Editing a minibinder against a DUF6314 protein

The target is a DUF6314 domain-containing protein from Rhodobacterales.

Target sequence: MTMPPSAAACLAALRGEWRLVRVIRHVGGPTARFRGHATWGDGDGGLTCHEEGTLVIDGAAPVTATRMTLWRAEGEGIAVAFGDGRPFHVIDWTEGHRIQAAHDCPPDDYRLTYDFGVWPNWSVRWRVRGPRKDYRALSRYSRLSC

Starting binder: MKKVELEGYDESDYSDETLAQLDELFRLVLKSGDDEAAAEEFKKRHPDSPLAKSDNPAAIAVVFFALRIGYHARIFD

This is the structural model for those sequences.
């Protein structure tokens, strides 16, 4: 299967449940690993993405972990917001299968790279820097229906 | 209302002293791999800390670190 041809097609294709594995490597700190699922369901004006699973931080006991983001069409792109509605970043649906996005929320800086080259498997690389956080992450999504 | 400041867990909601104590306790947890030992050492260092007086200081430190990397976390289901 090939990547969705537009932001609107991507949102439609995201609906439902995805397996999610994420590795988080903190500079000068522990590695954390998330394993669970991400579910895009209908919300007001777009989709709500709910992550739920187990987070294991090296050296600590496992925890149940959740995260919520809001996804909606914006022009020819996808606007992603934090669960409380604050803007996070925009995925500009331009060309190619790798799409870069950024969020500058001083003192923190987020750089994200979406890769849709092996759709329906897809991934996001994160680089996050701030006074009290300095980490890289790789999120990998796959369909649960297999 | 006070919940507006707490609706997104934000480090600005915590004093510098509290943030430093959470970081110290988290490091003790990772170093020992034993939540009870880490909590006992932390209580010895900071007997008056509200964190030291809580039921499970080590779990609080882990949950706080999870929040820092973007996760709302809980120890019990």
């Amino acid at each position: 299967m090939t990547m969705p041809p537009s932001a609107a097609a991507c949102l439609a294709a995201l609906r439902g449940e995805w397996r999610l594995v994420r590795v988080i490597r903190h500079v000068g700190g522990p590695t954390a690993r998330f394993r669970g699922h991400a579910t895009w369901g209908d919300g007001d004006g777009g989709l709500t993405c709910h992550e739920e699973g187990t987070l294991v931080i090296d050296g600590a006991a496992p925890v149940t972990a959740t995260r919520m983001t809001l996804w909606r069409a914006e022009g020819e792109g996808i606007a992603v917001a934090f669960g409380d509605g604050r803007p996070f970043h925009v995925i500009d649906w331009t060309e190619g299968h790798r799409i870069q996005a950024a969020h500058d929320c001083p003192p923190d800086d987020y750089r994200l790279t979406y890769d849709f080259g092996v759709w329906p498997n897809w991934s996001v690389r994160w680089r996050v820097r701030g006074p009290r956080k300095d980490y890289r992450a790789l999120s990998r999504y796959s369909r649960l229906s297999c | 209302m006070k919940k507006v400041e707490l609706e997104g867990y934000d480090e600005s909601d915590y004093s510098d002293e509290t943030l430093a104590q959470l970081d110290e306790l988290f490091r003790l947890v990772l170093k020992s791999g034993d939540d009870e030992a880490a909590a006992e050492e932390f209580k010895k260092r900071h007997p008056d800390s509200p964190l030291a007086k809580s039921d499970n200081p080590a779990a609080i430190a882990v949950v706080f670190f999870a929040l820092r990397i973007g996760y709302h976390a809980r120890i019990f289901d």

All structures and binding effects here are model predictions, so experiments might show something different.

Step 1 is L30V+V62I. Binder L30 rests on target P30 and G59, and binder V62 on target A60. Taken as a pair, the edits appear binding-neutral in the model. The shorter V30 loses target G59, but binder V29 picks up target A60, which I62 also touches, so the changes may cancel. The starting design remains the incumbent.

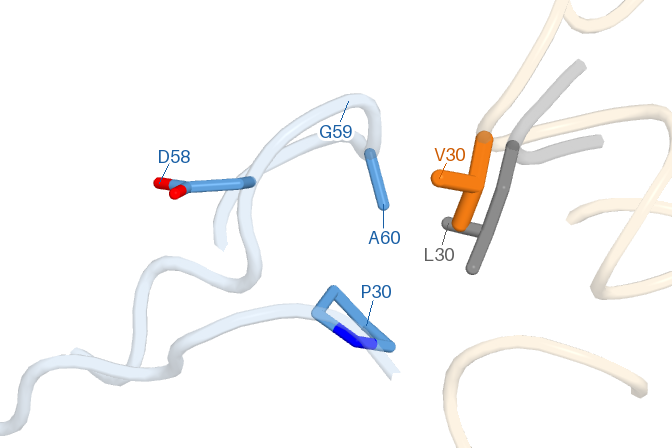
L30V near target P30, G59 and A60, with the old side chain gray, the new one orange and target residues blue. Each close-up shows one of several predicted models, with close polar atoms joined by dashes; the discussion ignores those that don't recur across predictions.

Step 2 is A20D+R74T. Binder A20 has no steady contact, while R74 pairs its backbone with target T64. In terms of predicted binding, this presumably makes the binder superior to the incumbent. T74 keeps the pairing, and binder D20 and D16 both gain salt bridges to target R132. More negative charge around that arginine plausibly helps, though R74T may contribute too. Both edits carry forward.

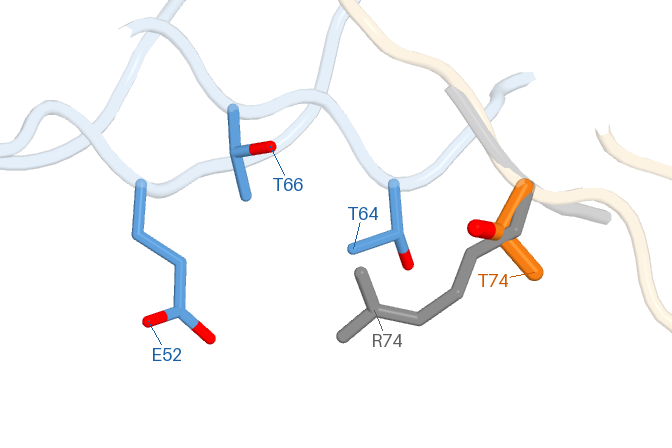
R74T near target E52, T64 and T66.

Step 3 is L19Q+D23S+I69T+Y71E. Binder L19 and D23 meet target R132 through packing and a salt bridge, respectively. Binder I69 lies against target I24, L55 and Y135, while Y71 hydrogen-bonds to target R22 and E51 and nestles among F34, L55 and A65 to R67. The variant is predicted to bind far worse, with no reliable placement on the target. Stripping so much hydrophobic surface, along with a salt bridge, is the likely cause.

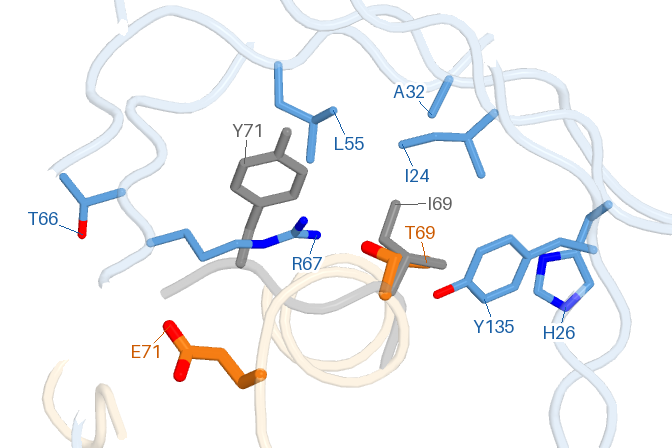
Y71E+I69T overlaid on the incumbent's pose, near target I24, L55, R67 and Y135.

Step 4 is D16E+F26M+F65Y+I69L. Binder D16 bridges to target R132, F26 touches target P30, F65 covers target H26, P30 and I57, and I69 sits on target I24, L55 and Y135. Against the target, this makes for a better predicted binder. E16 keeps the bridge, M26 shifts to target I57, Y65 retains target P30 and I57, and L69 retains target I24 and Y135. These conservative swaps may fit the hydrophobic surface better, but some contacts disappear and no edit can be singled out. All four carry forward.

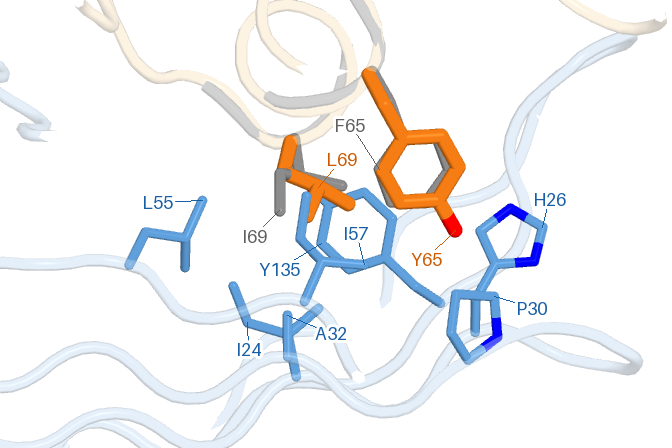
I69L+F65Y near target I24, P30, I57 and Y135.

Step 5 is E16D+D20A+M26R+Y71G. Binder E16 and D20 bridge to target R132, M26 touches target I57, and Y71 occupies its site by target R22, F34 and L55. Checked in silico, this looks like a major downgrade, and the model cannot settle on a binding mode. Earlier incumbents managed with D16 and A20, so suspicion falls on deleting the tyrosine ring and putting a charge beside target I57.

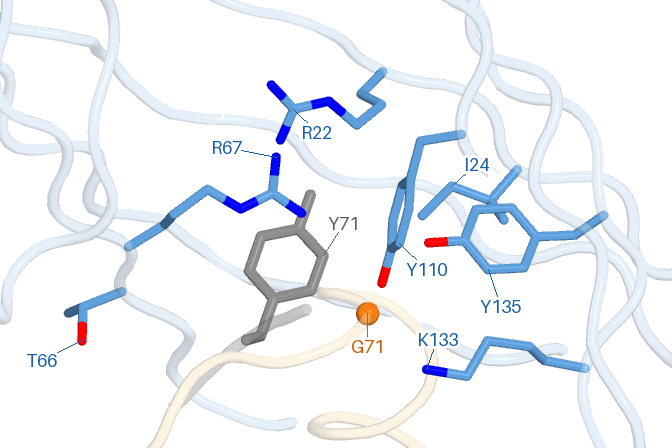
Y71G overlaid on the incumbent's pose, near target R22, T66 and R67.

Step 6 is E11A+L69A. Binder E11 grazes target R132 and K133, and L69 sits on target I24 and Y135. Taken together, the edits appear to strongly disfavor predicted binding. A11 makes no lasting contact, A69 no longer reaches target Y135, and binder Y65 comes off target I57. Alanine probably underfills the hydrophobic patch, although the lost acid may also matter.

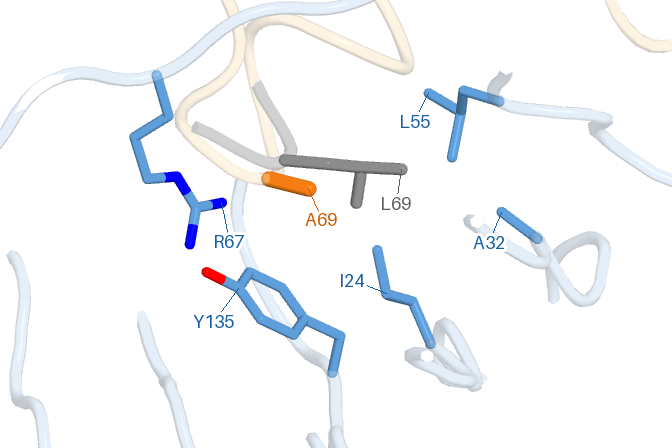
L69A near target I24, L55 and Y135.

Step 7 is L19A+L69V, shortening the binder leucines that lie on target R132 and on target I24 and Y135, respectively. For binding, the model puts this below the incumbent. Both smaller residues keep their partners, but binder E16 loses its bridge, and binder Y71 trades target L55 for E51 and T66. Looser packing is a reasonable guess, though the contacts give no clear answer.

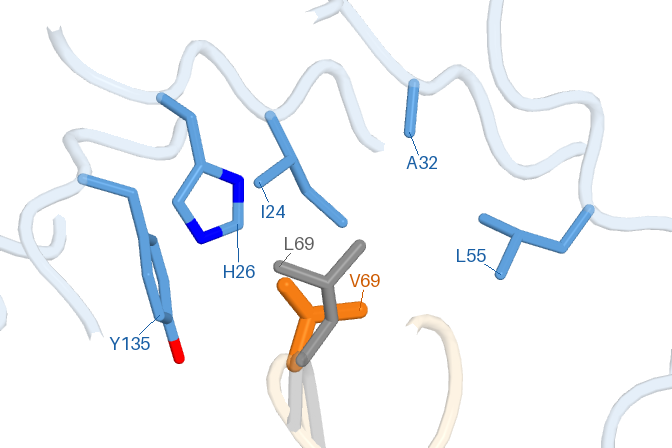
L69V near target I24, L55 and Y135.

Step 8 is D23A+V29A+L30F+A73E. Binder D23 bridges to target R132, V29 brushes target G59, L30 touches target P30 and G59, and A73 rests on target V63. This variant is expected to bind much worse. F30 reaches target I57 and A60, but the D23 bridge is gone. E73 pairs its backbone with target T66 while binder T74 lets go of target T64, suggesting that the strand pairing has shifted unfavorably.

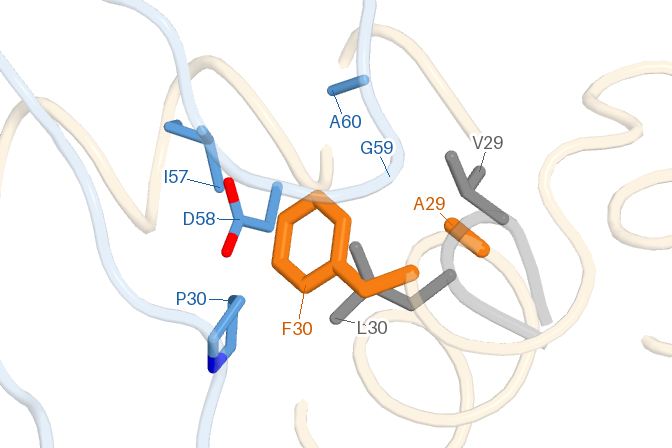
L30F+V29A near target P30, I57, G59 and A60.

Step 9 is A66M+R68D. Binder A66 lightly touches target L55, I57 and V63. Binder R68 lies along target R132 and K133 and hydrogen-bonds to the R132 backbone. In the model, the pair makes for a far worse binder with no dependable pose. An acid looks attractive beside those positive charges, but aspartate probably cannot replace arginine's reach and hydrogen bond. Methionine may also crowd position 66.

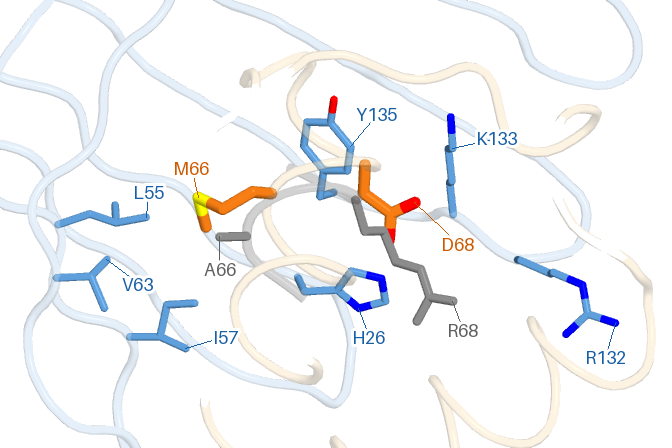
R68D+A66M near target L55, I57, R132 and K133.

Step 10 is Y65I+A66E. Binder Y65 covers target P30 and I57, with A66 just reaching target L55, I57 and V63. In silico, this looks like a steep downgrade, and no convincing complex emerges. Glutamate would put a charge among hydrophobic side chains, while isoleucine lacks the broad face of an aromatic ring. Either could be responsible.

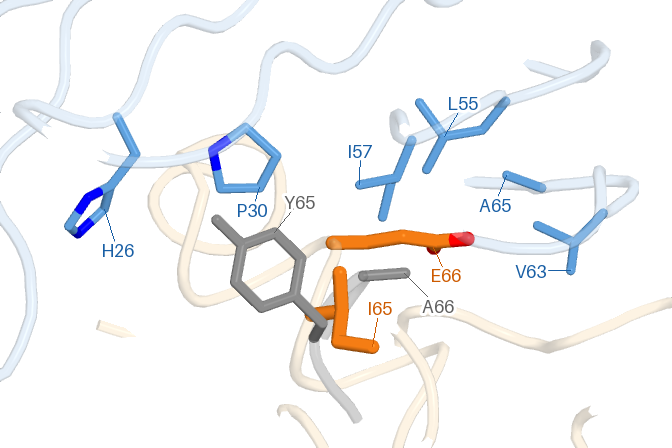
Y65I+A66E near target P30, L55, I57 and V63.

Step 11 is L22A+V63Y, at two binder helix positions without steady target contact. Together, the edits appear to favor predicted binding. Neither new side chain engages the target, but binder Y9 now settles against target G83 and D84 and hydrogen-bonds to the G83 backbone, while a little packing is lost elsewhere. The effect may be indirect, through the binder's own shape. Both edits carry forward.

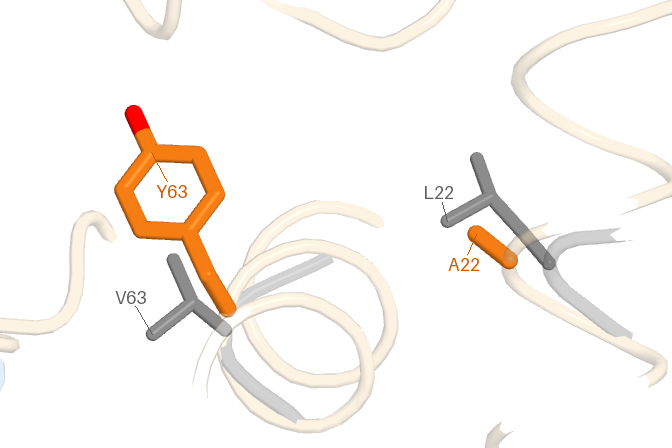
V63Y+L22A, with no target residue near enough to draw.

Step 12 is Y9F+E11D+R68G+I75L. Binder Y9 holds target G83 and D84, E11 bridges to target K133, R68 lies along target R132 and K133, and I75 skims target V63. The computed result is a binder far inferior to the incumbent. F9 still packs but loses the hydrogen bond, D11 loses the bridge, G68 gives up arginine's hydrogen bond and most of its packing, and L75 drifts clear. These losses probably add up.

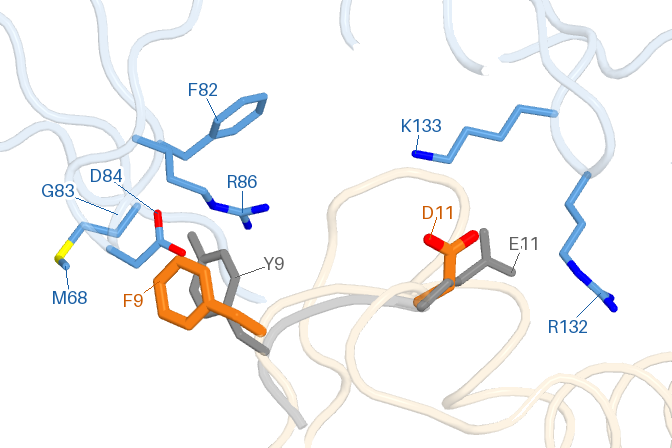
Y9F+E11D near target G83, D84, R132 and K133.

Step 13 is M26F+H72N. Binder M26 touches target I57, and H72 pairs its backbone with target T66. The variant is predicted to bind worse. F26 moves to target P30 and binder V62 leaves target V63, while N72 keeps the pairing and adds a hydrogen bond. Methionine's flexibility may suit this spot better, but the asparagine cannot be ruled out.

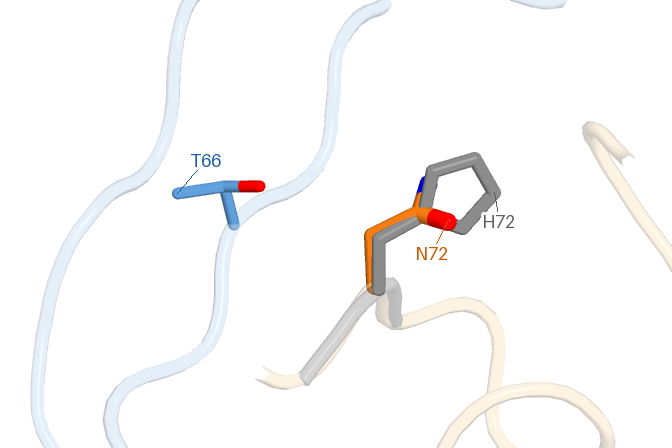
H72N beside target T66.

Step 14 is D23Y+M26F. Binder D23 bridges to target R132, and M26 rests on target I57. Against the target, this makes for a much worse predicted binder. F26 stays on target I57 this time, but Y23 merely packs against target R132, and binder Y9 loses its hydrogen bond. As in steps 3 and 8, removing the acid at 23 is a likely contributor.

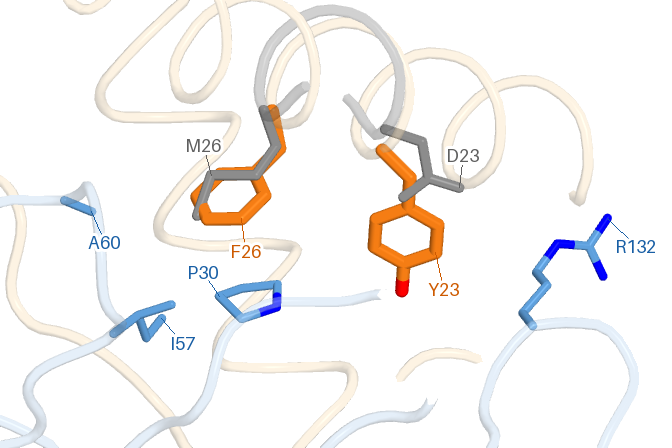
M26F+D23Y near target P30, I57 and R132.

Step 15 is Y9H+E16L+L19I+G70A. Binder Y9 holds target G83 and D84, E16 grazes target R132, L19 packs against that arginine, and G70 hydrogen-bonds through its backbone to target R67. Checked computationally, it looks like a large downgrade. A70 keeps its bond and L16 touches target R132, but H9 disengages, I19 barely reaches, and the binder's D23 bridge breaks. Weakening both the Y9 site and the hold on target R132 could explain it.

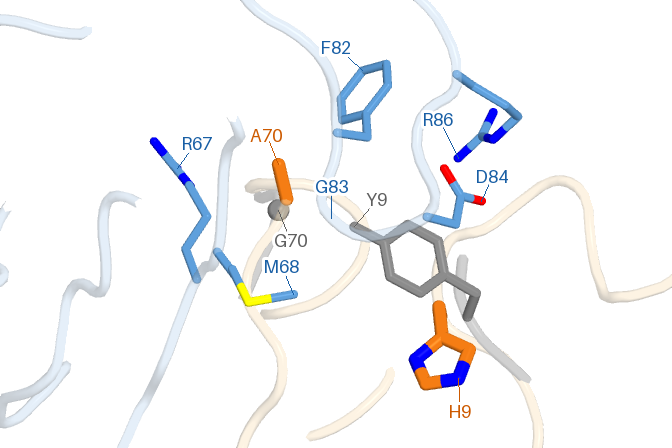
Y9H+G70A near target R67, G83 and D84.

Step 16 is L69Y+H72G. Binder L69 sits on target I24 and Y135, and H72 pairs with target T66. Taken together, these appear to disfavor binding heavily in the model. Y69 adds target A32 and G72 keeps the pairing, yet binder Y9 and Y71 lose hydrogen bonds to target G83 and E51, respectively. The larger ring may displace its neighbors, or glycine may loosen the strand.

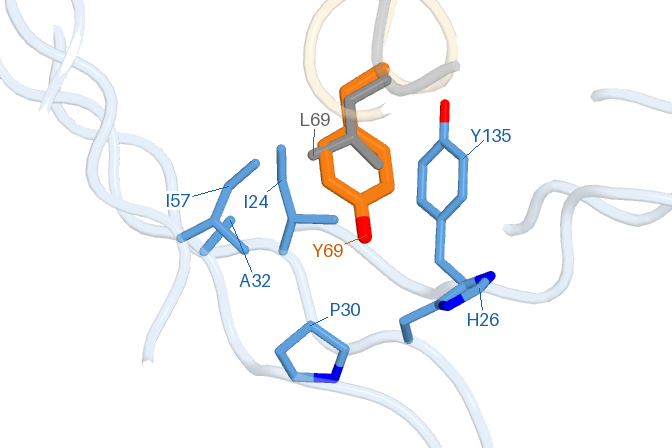
L69Y near target I24, A32 and Y135.

Step 17 is E16Q+L19A+A66E+Y71H. Binder E16 and L19 flank target R132, A66 brushes target L55 and I57, and Y71 hydrogen-bonds to target R22 and E51 while packing against F34 and L55. Predicted binding falls far below the incumbent's, with no trustworthy pose. Histidine probably cannot match tyrosine's reach, and glutamate again faces hydrophobic residues, though the four edits cannot be separated.

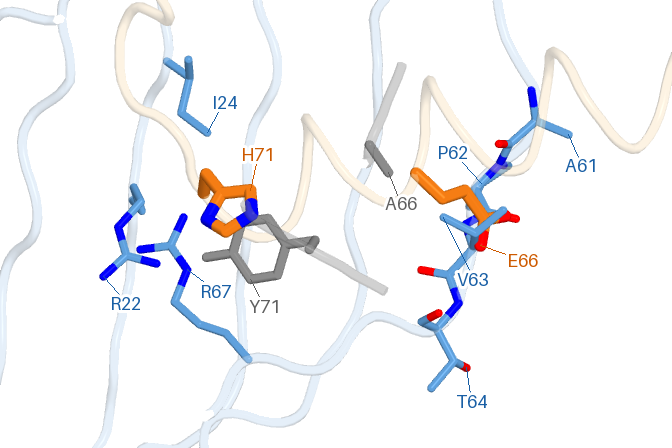
Y71H+A66E overlaid on the incumbent's pose, near target R22, V63 and R67.

The best design is the incumbent from step 11, carrying D16E+A20D+L22A+F26M+V63Y+F65Y+I69L+R74T. It is predicted to bind far better than the start, with a confidently modelled interface.

Final binder: MKKVELEGYDESDYSEETLDQADELMRLVLKSGDDEAAAEEFKKRHPDSPLAKSDNPAAIAVYFYALRLGYHATIFD

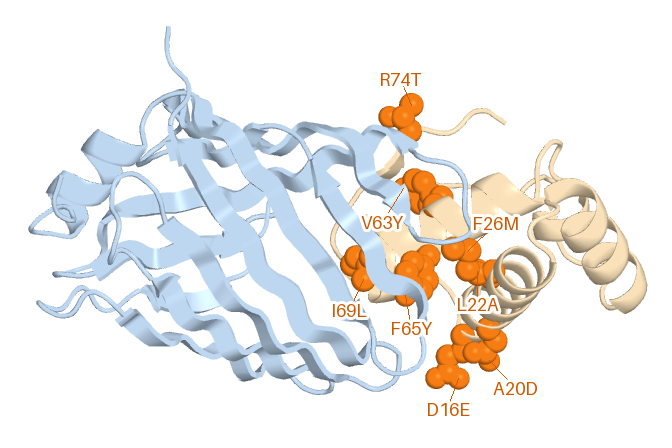
The final complex, with the target pale blue, the binder pale orange and changed side chains as orange spheres.

Since every step combines edits, the preferences at individual positions are inferences. The predictions favor a binder that covers the target's hydrophobic surface: tyrosine at 71 by target F34 and L55, with its hydroxyl able to reach R22 and E51; leucine or isoleucine at 69 on target I24 and Y135; and an aromatic at 65, with methionine at 26, around target P30 and I57. Binder residues 72 and 74 pair with the target's strand at T66 and T64, using backbone rather than side chains.

Around target R132 and K133, the predictions favor acids at binder 11, 20 and 23, leucine at 19 and, despite the like charge, arginine at 68. Tyrosine at binder 9 adds a hold on target G83 and D84. They argue against replacing Y71, shrinking or greatly enlarging residue 69, putting bulk or charge in place of A66, and giving up D23 or R68.